The surface this binder covers is made almost entirely of loops, where aromatic and aliphatic side chains lie among polar groups and exposed backbone. It belongs to an EfeO-type cupredoxin-like domain-containing protein from the Terrabacteria group. All structures and binding outcomes here come from computation, and none is a measurement.

Target: MAFALPAACGGAGQPPTETLQAPESSAASGAPAASVPAAPGQTVQVRIVNFAFDPAELTIPAGTTVVWTNEDQAPHTVTSVDGSFRSDGNLATGDVYRFTFTTPGTFAYICAIHGSMKATVVVTSGRSY

Starting binder, a 63-residue minibinder: QSFFFSKKEFKKIKAEIMLIATLLAEKFMKENGIKDKKFLIAVNKAVGKILNEYEKLNDKANA

Co-folded model of the target and the binder:
Amino acid sequence: MAFALPAACGGAGQPPTETLQAPESSAASGAPAASVPAAPGQTVQVRIVNFAFDPAELTIPAGTTVVWTNEDQAPHTVTSVDGSFRSDGNLATGDVYRFTFTTPGTFAYICAIHGSMKATVVVTSGRSY
Amino acid sequence: QSFFFSKKEFKKIKAEIMLIATLLAEKFMKENGIKDKKFLIAVNKAVGKILNEYEKLNDKANA
Repeated sequence: MAFALPAACGGAGQPPTETLQAPESSAASGAPAASVPAAPGQTVQVRIVNFAFDPAELTIPAGTTVVWTNEDQAPHTVTSVDGSFRSDGNLATGDVYRFTFTTPGTFAYICAIHGSMKATVVVTSGRSY
Repeated sequence: QSFFFSKKEFKKIKAEIMLIATLLAEKFMKENGIKDKKFLIAVNKAVGKILNEYEKLNDKANA
């Protein structure tokens, strides 16, 4: 009976036993600049429109670049709650902010100007464990 | 005094006016228990439209 609320997982009871090294490599593109560009993650668009982030919940694999575009006349920000990403100041109409998510997790963010604007990016590892 | 601005100055002024107008609208909504965003969206459109018309005049003066 697997239950959906592992949020109580304090992270202290289960030693992770994965030995994958891939994550550490971020391969800064390999290094050898590989003669071929590394296959970057996808690029996904989020619209900032009508005082909302559209979509408000986004699920992407690690390595994906998210591109926010402000379509409102009012300025907005993209400001993560945990501090891991934030736009460089206010995004005026038509301005764009990009961020590449490399770490799996759930990242809440807001507009720091208009307090009702909230959204979430869920970053998956691409592994099932 | 100066009625006209460079294009870069106007973009900044527009953003500041839009910020003030929408914050005032949000304050009004909060004080009156209004949760529906329709008013906020309407203020954003209306003030933005006025500023876009001013921008056209400003562009002609700088042409």

Two binder helices meet the target. On helix 1, M18, L19, T22, L23 and E26 lie across target F51, Q73, A74, P75, I113 and H114, while K11 pairs with target D95 and K14 hydrogen-bonds to Q73. On helix 2, K37, L40, I41 and N44 reach target N50, F51, Q73 and A74. Each mutant is made from, and compared with, the best design so far, called the incumbent. Mutations are always in the binder.

## Mutant 1: M18Y and K37F

The predicted effect of M18Y with K37F is strongly unfavorable. In the incumbent, M18 on helix 1 rests against target Q73 and A74, and K37 on helix 2 hydrogen-bonds to the backbone of target F51. The mutant cannot be placed reliably on the target. Tyrosine may be too bulky, and phenylalanine's side chain cannot donate a hydrogen bond, but the two effects cannot be separated.

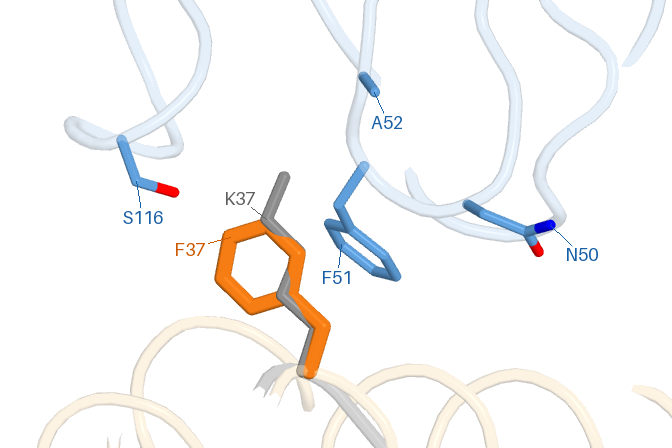
K37F near target N50, F51, A52 and S116, with the mutant overlaid on the earlier pose; the old side chain is gray, the new one orange and the target blue. These views use one predicted model apiece and draw its polar contacts as dashes; a bond that most other predictions lack is treated as absent in the text.

## Mutant 2: L23N and N44H

The binder is changed by L23N and N44H, and predicted binding is impaired. L23 gives a hydrophobic contact with target I113. N44 sits against target F51 and Q73 and hydrogen-bonds to the backbone of Q73 and A74. With a polar group at 23 and a ring at 44, the binding mode becomes uncertain, and either could be responsible.

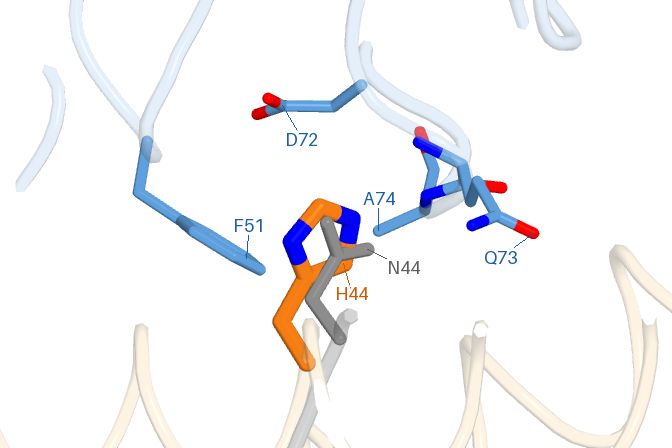
N44H beside target F51, D72, Q73 and A74.

## Mutant 3: N44T and G48I

With N44T and G48I, binding is computed to be weaker than the incumbent's, and no dependable pose emerges. Threonine may not reach the backbone groups that N44 uses. One turn along helix 2, G48 only grazes target Q73, and isoleucine there could crowd it.

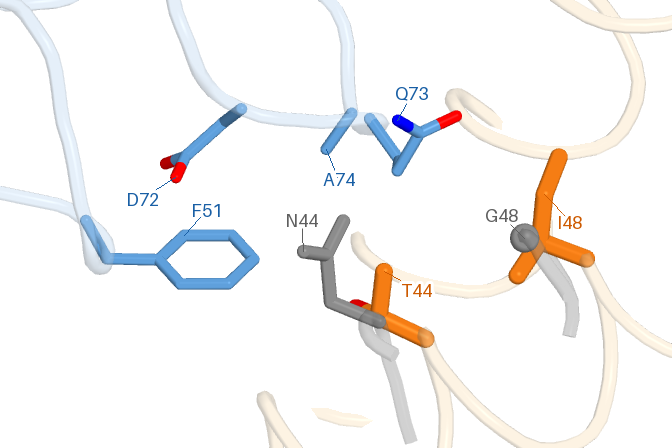
N44T and G48I with target F51, D72, Q73 and A74.

## Mutant 4: A15N

In the A15N mutant, the modelled interaction is strengthened. A15, on helix 1, just brushes target P75, and asparagine brushes both P75 and A92. A longer polar side chain may suit this edge of the site, though such light contacts explain little. A15N is carried into the new incumbent.

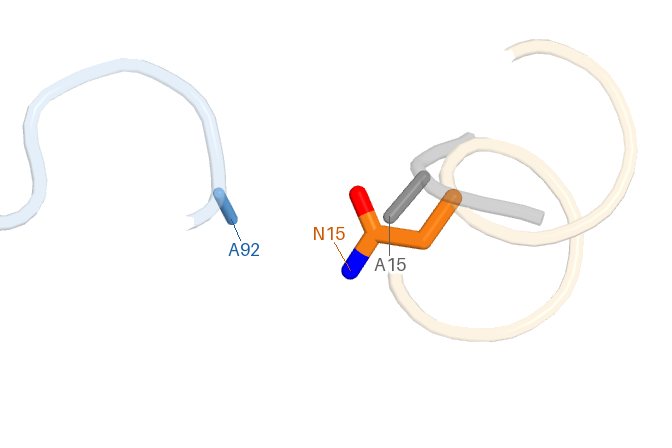
A15N next to target A92.

## Mutant 5: K37D and N44S

If K37D and N44S are made, the incumbent is expected to remain much the better binder. Both shorten side chains that hydrogen-bond to target backbone, at F51 and at Q73 and A74 respectively, and K37D also reverses a charge. The complex loses its defined arrangement, with neither mutation singled out.

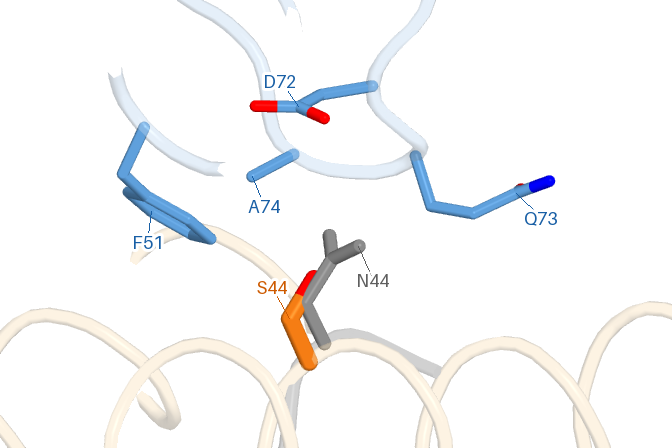
N44S alongside target F51, D72, Q73 and A74.

## Mutant 6: E26Y

E26Y is predicted to be unfavorable. In the incumbent, E26 on helix 1 lies against target H114 and hydrogen-bonds to the backbone of G115 and to both backbone and side chain of S116. Tyrosine keeps the S116 bonds but gives up H114 and G115. Binder K37 gains a bond to the backbone of target N50, which apparently does not compensate.

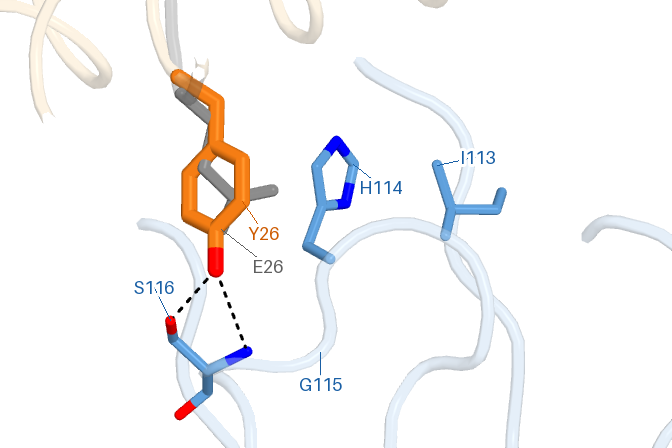
E26Y with target I113, H114, G115 and S116.

## Mutant 7: Y54L

Changing the binder by Y54L has no net effect on predicted binding. Neither side chain at this helix 2 position makes lasting contact with the target. The bond from binder K14 to target Q73 disappears without evident cost, and the incumbent stays.

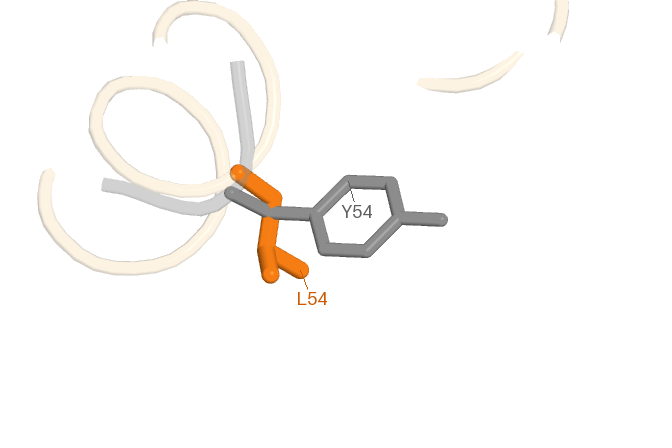
Y54L, with no target residue near enough to draw.

## Mutant 8: V47T

With V47T, computed binding comes out about equal to the incumbent's. Threonine is a polar near-match for valine in shape, and neither engages the target from this spot on helix 2. Binder E26 loses its bond to the backbone of target S116. The mutation is not kept.

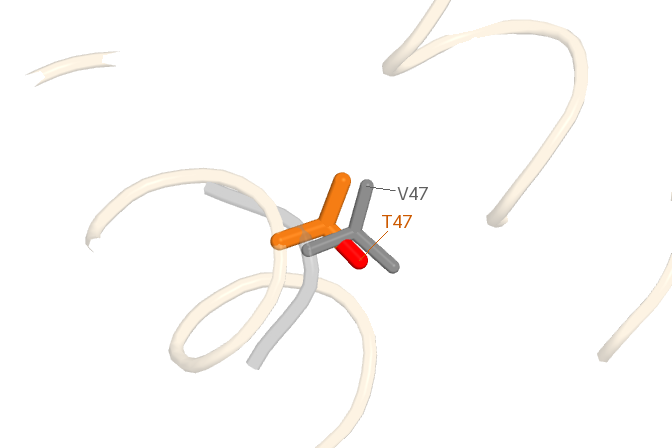
V47T, with no target residue in range.

## Mutant 9: N44P

In the N44P mutant, the predicted interaction is greatly weakened, and the binder has no trustworthy placement. Proline cannot reproduce asparagine's hydrogen bonds to the backbone of target Q73 and A74. It also tends to distort helices, so the damage may extend along helix 2.

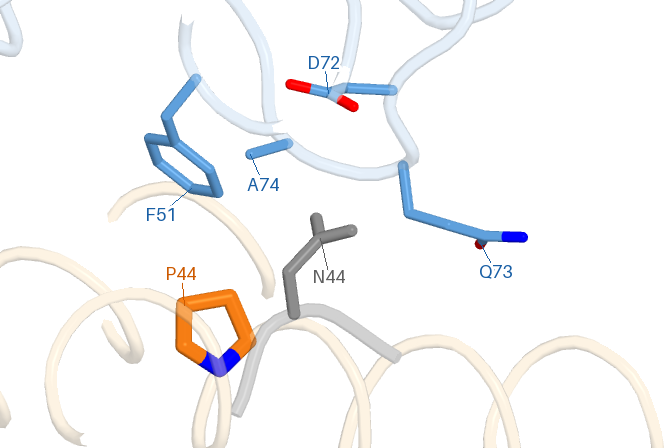
N44P facing target F51, D72, Q73 and A74.

## Mutant 10: N15F

If N15F is made, the incumbent is expected to bind better. Phenylalanine packs against target P75 and N90, where asparagine only skims P75 and A92. More contact need not be better contact: a rigid, nonpolar ring may fit this partly polar edge poorly.

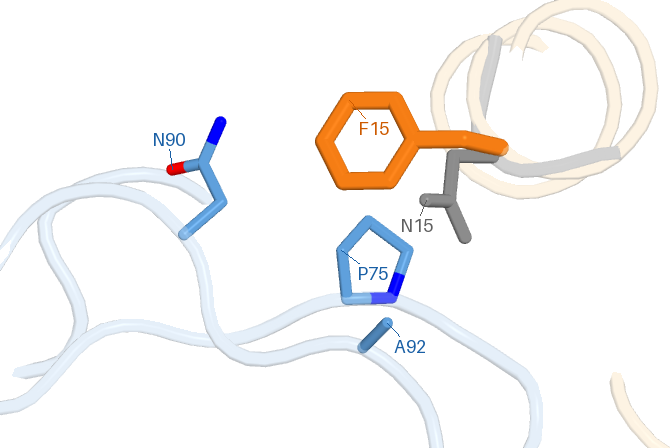
N15F among target P75, N90 and A92.

## Mutant 11: E26D

E26D is modelled as unfavorable. Aspartate keeps the charge, the contact with target H114 and the bonds to G115 and the S116 side chain, but misses the S116 backbone. Binder T22 gains packing against H114, while K14 and N44 each lose a bond to target Q73. The shorter side chain may shift how the whole binder sits.

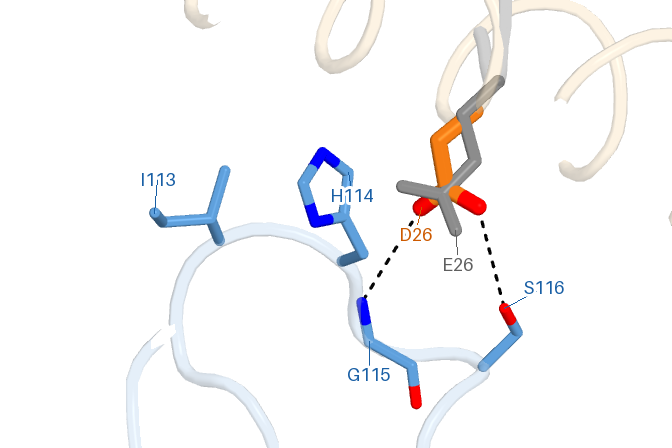
E26D beside target I113, H114, G115 and S116.

## Mutant 12: L23N and K37P

The binder is changed by L23N and K37P, and the predicted result is impaired binding. N23 only brushes target I113 and H114, in place of leucine's packing against I113, and P37 forfeits the bond to the F51 backbone. Binder N15 settles against target P75, but either loss could outweigh that gain.

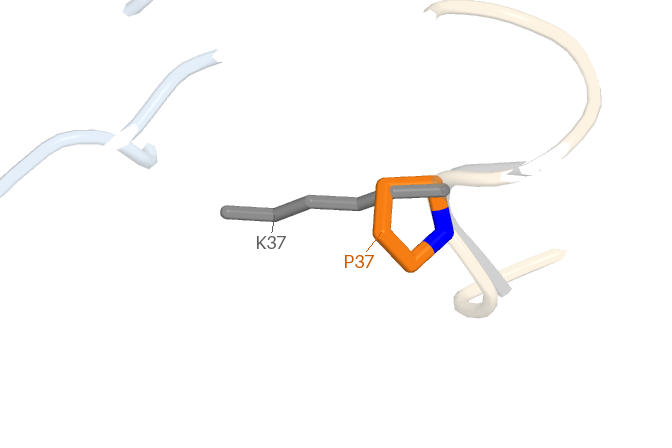
K37P, with the old binder overlaid on the new pose and no target residue close enough to draw.

## Mutant 13: L19V

With L19V, binding is predicted to be much stronger than the incumbent's. Valine touches the same target residues as leucine, P75 and I113. Binder N15 now packs against P75, while E26 releases the backbone of target G115 and S116. Perhaps the smaller side chain lets helix 1 seat better, although the contacts alone do not account for so large a gain. L19V joins A15N in the incumbent.

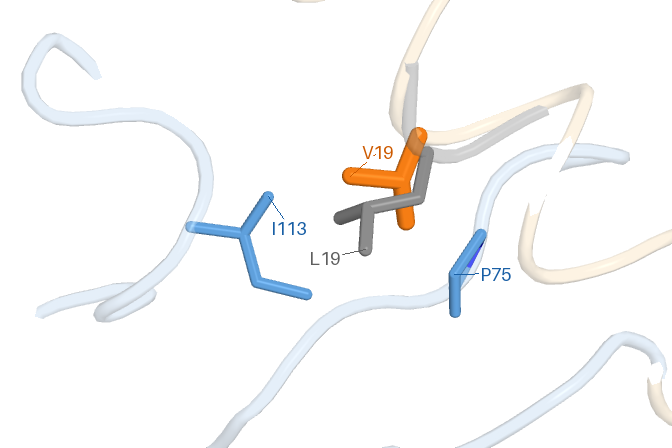
L19V against target P75 and I113.

## Mutant 14: N15Q

In the N15Q mutant, the modelled interaction is preserved. Glutamine keeps the packing against target P75 and, being one methylene longer, reaches N90 with a hydrogen bond. An exposed bond may gain little over one to water. The incumbent retains N15.

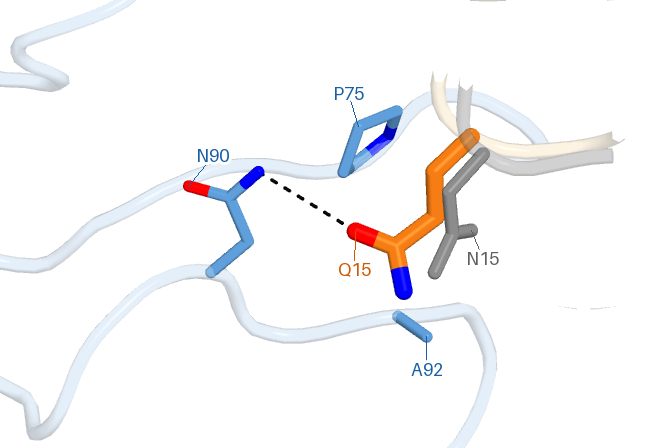
N15Q near target P75, N90 and A92.

## Mutant 15: K37E

If K37E is made, the incumbent is expected to bind far better. Glutamate cannot donate lysine's hydrogen bond to the backbone of target F51, and no convincing complex is found. Proline also drops that bond yet keeps a pose in mutant 12, so the negative charge may do additional harm.

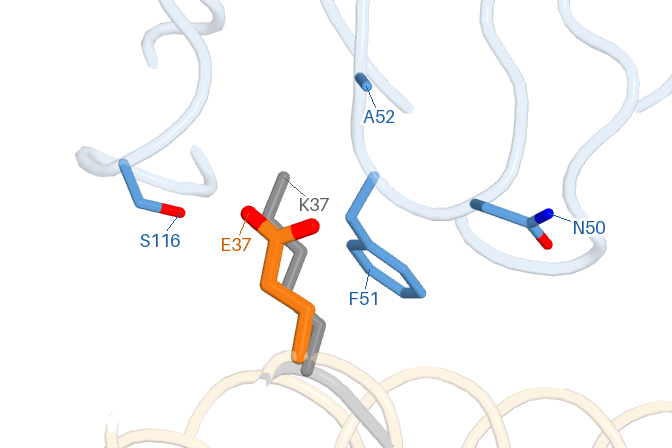
K37E overlaid on the earlier pose, with target N50, F51, A52 and S116.

## Mutant 16: N15Q and N44D

N15Q with N44D is predicted to be favorable. Q15 again packs against target P75 and bonds to N90. D44, nearly identical to asparagine in shape, keeps the packing against target F51 and Q73 and the bonds to the Q73 and A74 backbone. It also brings negative charge close to target D72, and the salt bridge from binder K11 to target D95 is lost.

Since N15Q alone is neutral, the gain points to N44D or to the pair together. Carboxylates accept hydrogen bonds well, which may outweigh the repulsion. Both mutations pass into the incumbent.

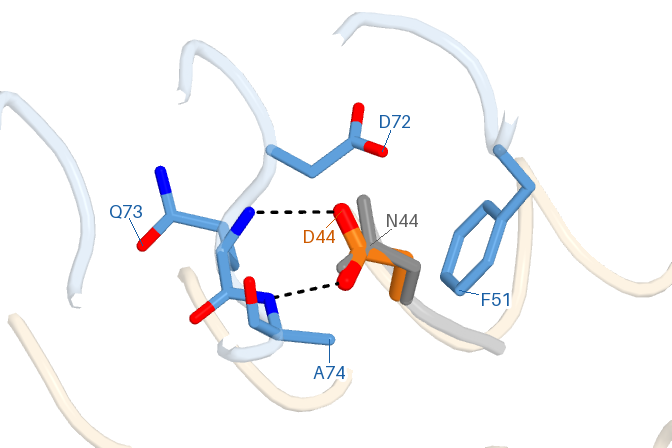
N44D with target F51, D72, Q73 and A74.

## Mutant 17: K45R

Changing the binder by K45R has no net effect on computed binding. K45, on helix 2, makes only glancing contact with target N50, whereas arginine hydrogen-bonds to it and forms a salt bridge with D72. The cost of desolvating and ordering a long side chain may cancel these gains. K45 stays.

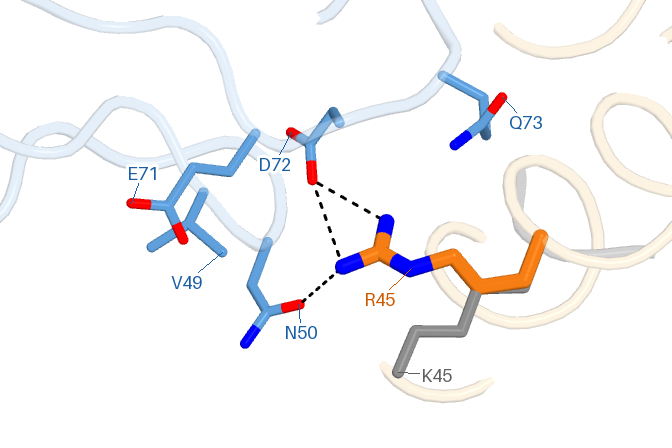
K45R near target N50, E71, D72 and Q73.

## Mutant 18: D44K

With D44K, predicted binding is far weaker than the incumbent's, and the pose becomes unreliable. Lysine might seem a natural partner for target D72, but it is long and cannot accept hydrogen bonds as aspartate does. Fit against F51 and the backbone of Q73 and A74 appears to matter more than complementary charge.

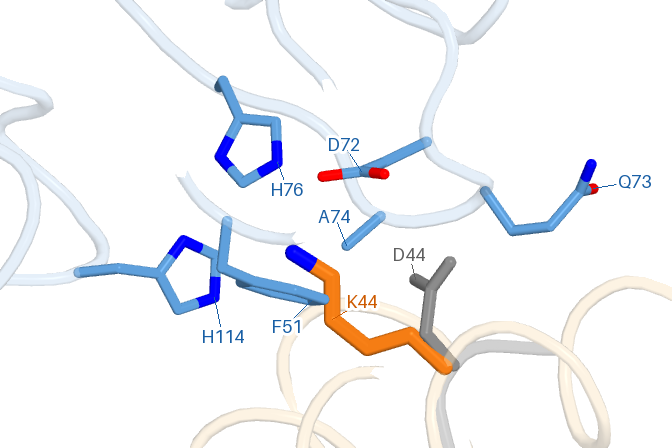
D44K overlaid on the earlier pose, with target F51, D72, Q73 and A74.

## What the target wants

The best design overall is mutant 16, which differs from the start by A15Q, L19V and N44D. It is predicted to bind far better than the starting design, with a confidently modelled interface.

Final binder: QSFFFSKKEFKKIKQEIMVIATLLAEKFMKENGIKDKKFLIAVDKAVGKILNEYEKLNDKANA

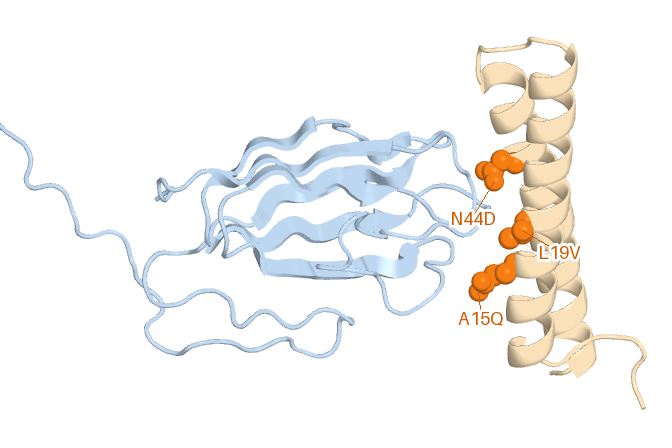
The final complex, with the target pale blue, the binder pale orange and side chains that differ from the start as orange spheres.

On helix 1, the predictions favor a compact hydrophobe, valine, at binder position 19 against target P75 and I113. At 15 they favor an amide side chain over alanine or phenylalanine, and at 26 glutamate over aspartate or tyrosine, facing target H114 and S116.

On helix 2, they favor a short, planar hydrogen-bond acceptor at 44, aspartate or asparagine, toward the backbone of target Q73 and A74, and lysine at 37 toward the F51 backbone. Binder K14, M18, T22, L40, I41 and N52 complete the interface around target N50, F51, Q73, A74 and H114, though none is varied alone. Positions 45, 47 and 54 tolerate the substitutions tried.

The predictions argue most clearly against proline or lysine at 44 and glutamate at 37. Nor do they reliably reward added contacts: this surface appears to prefer side chains sized to fit its loops and able to pair with their backbone.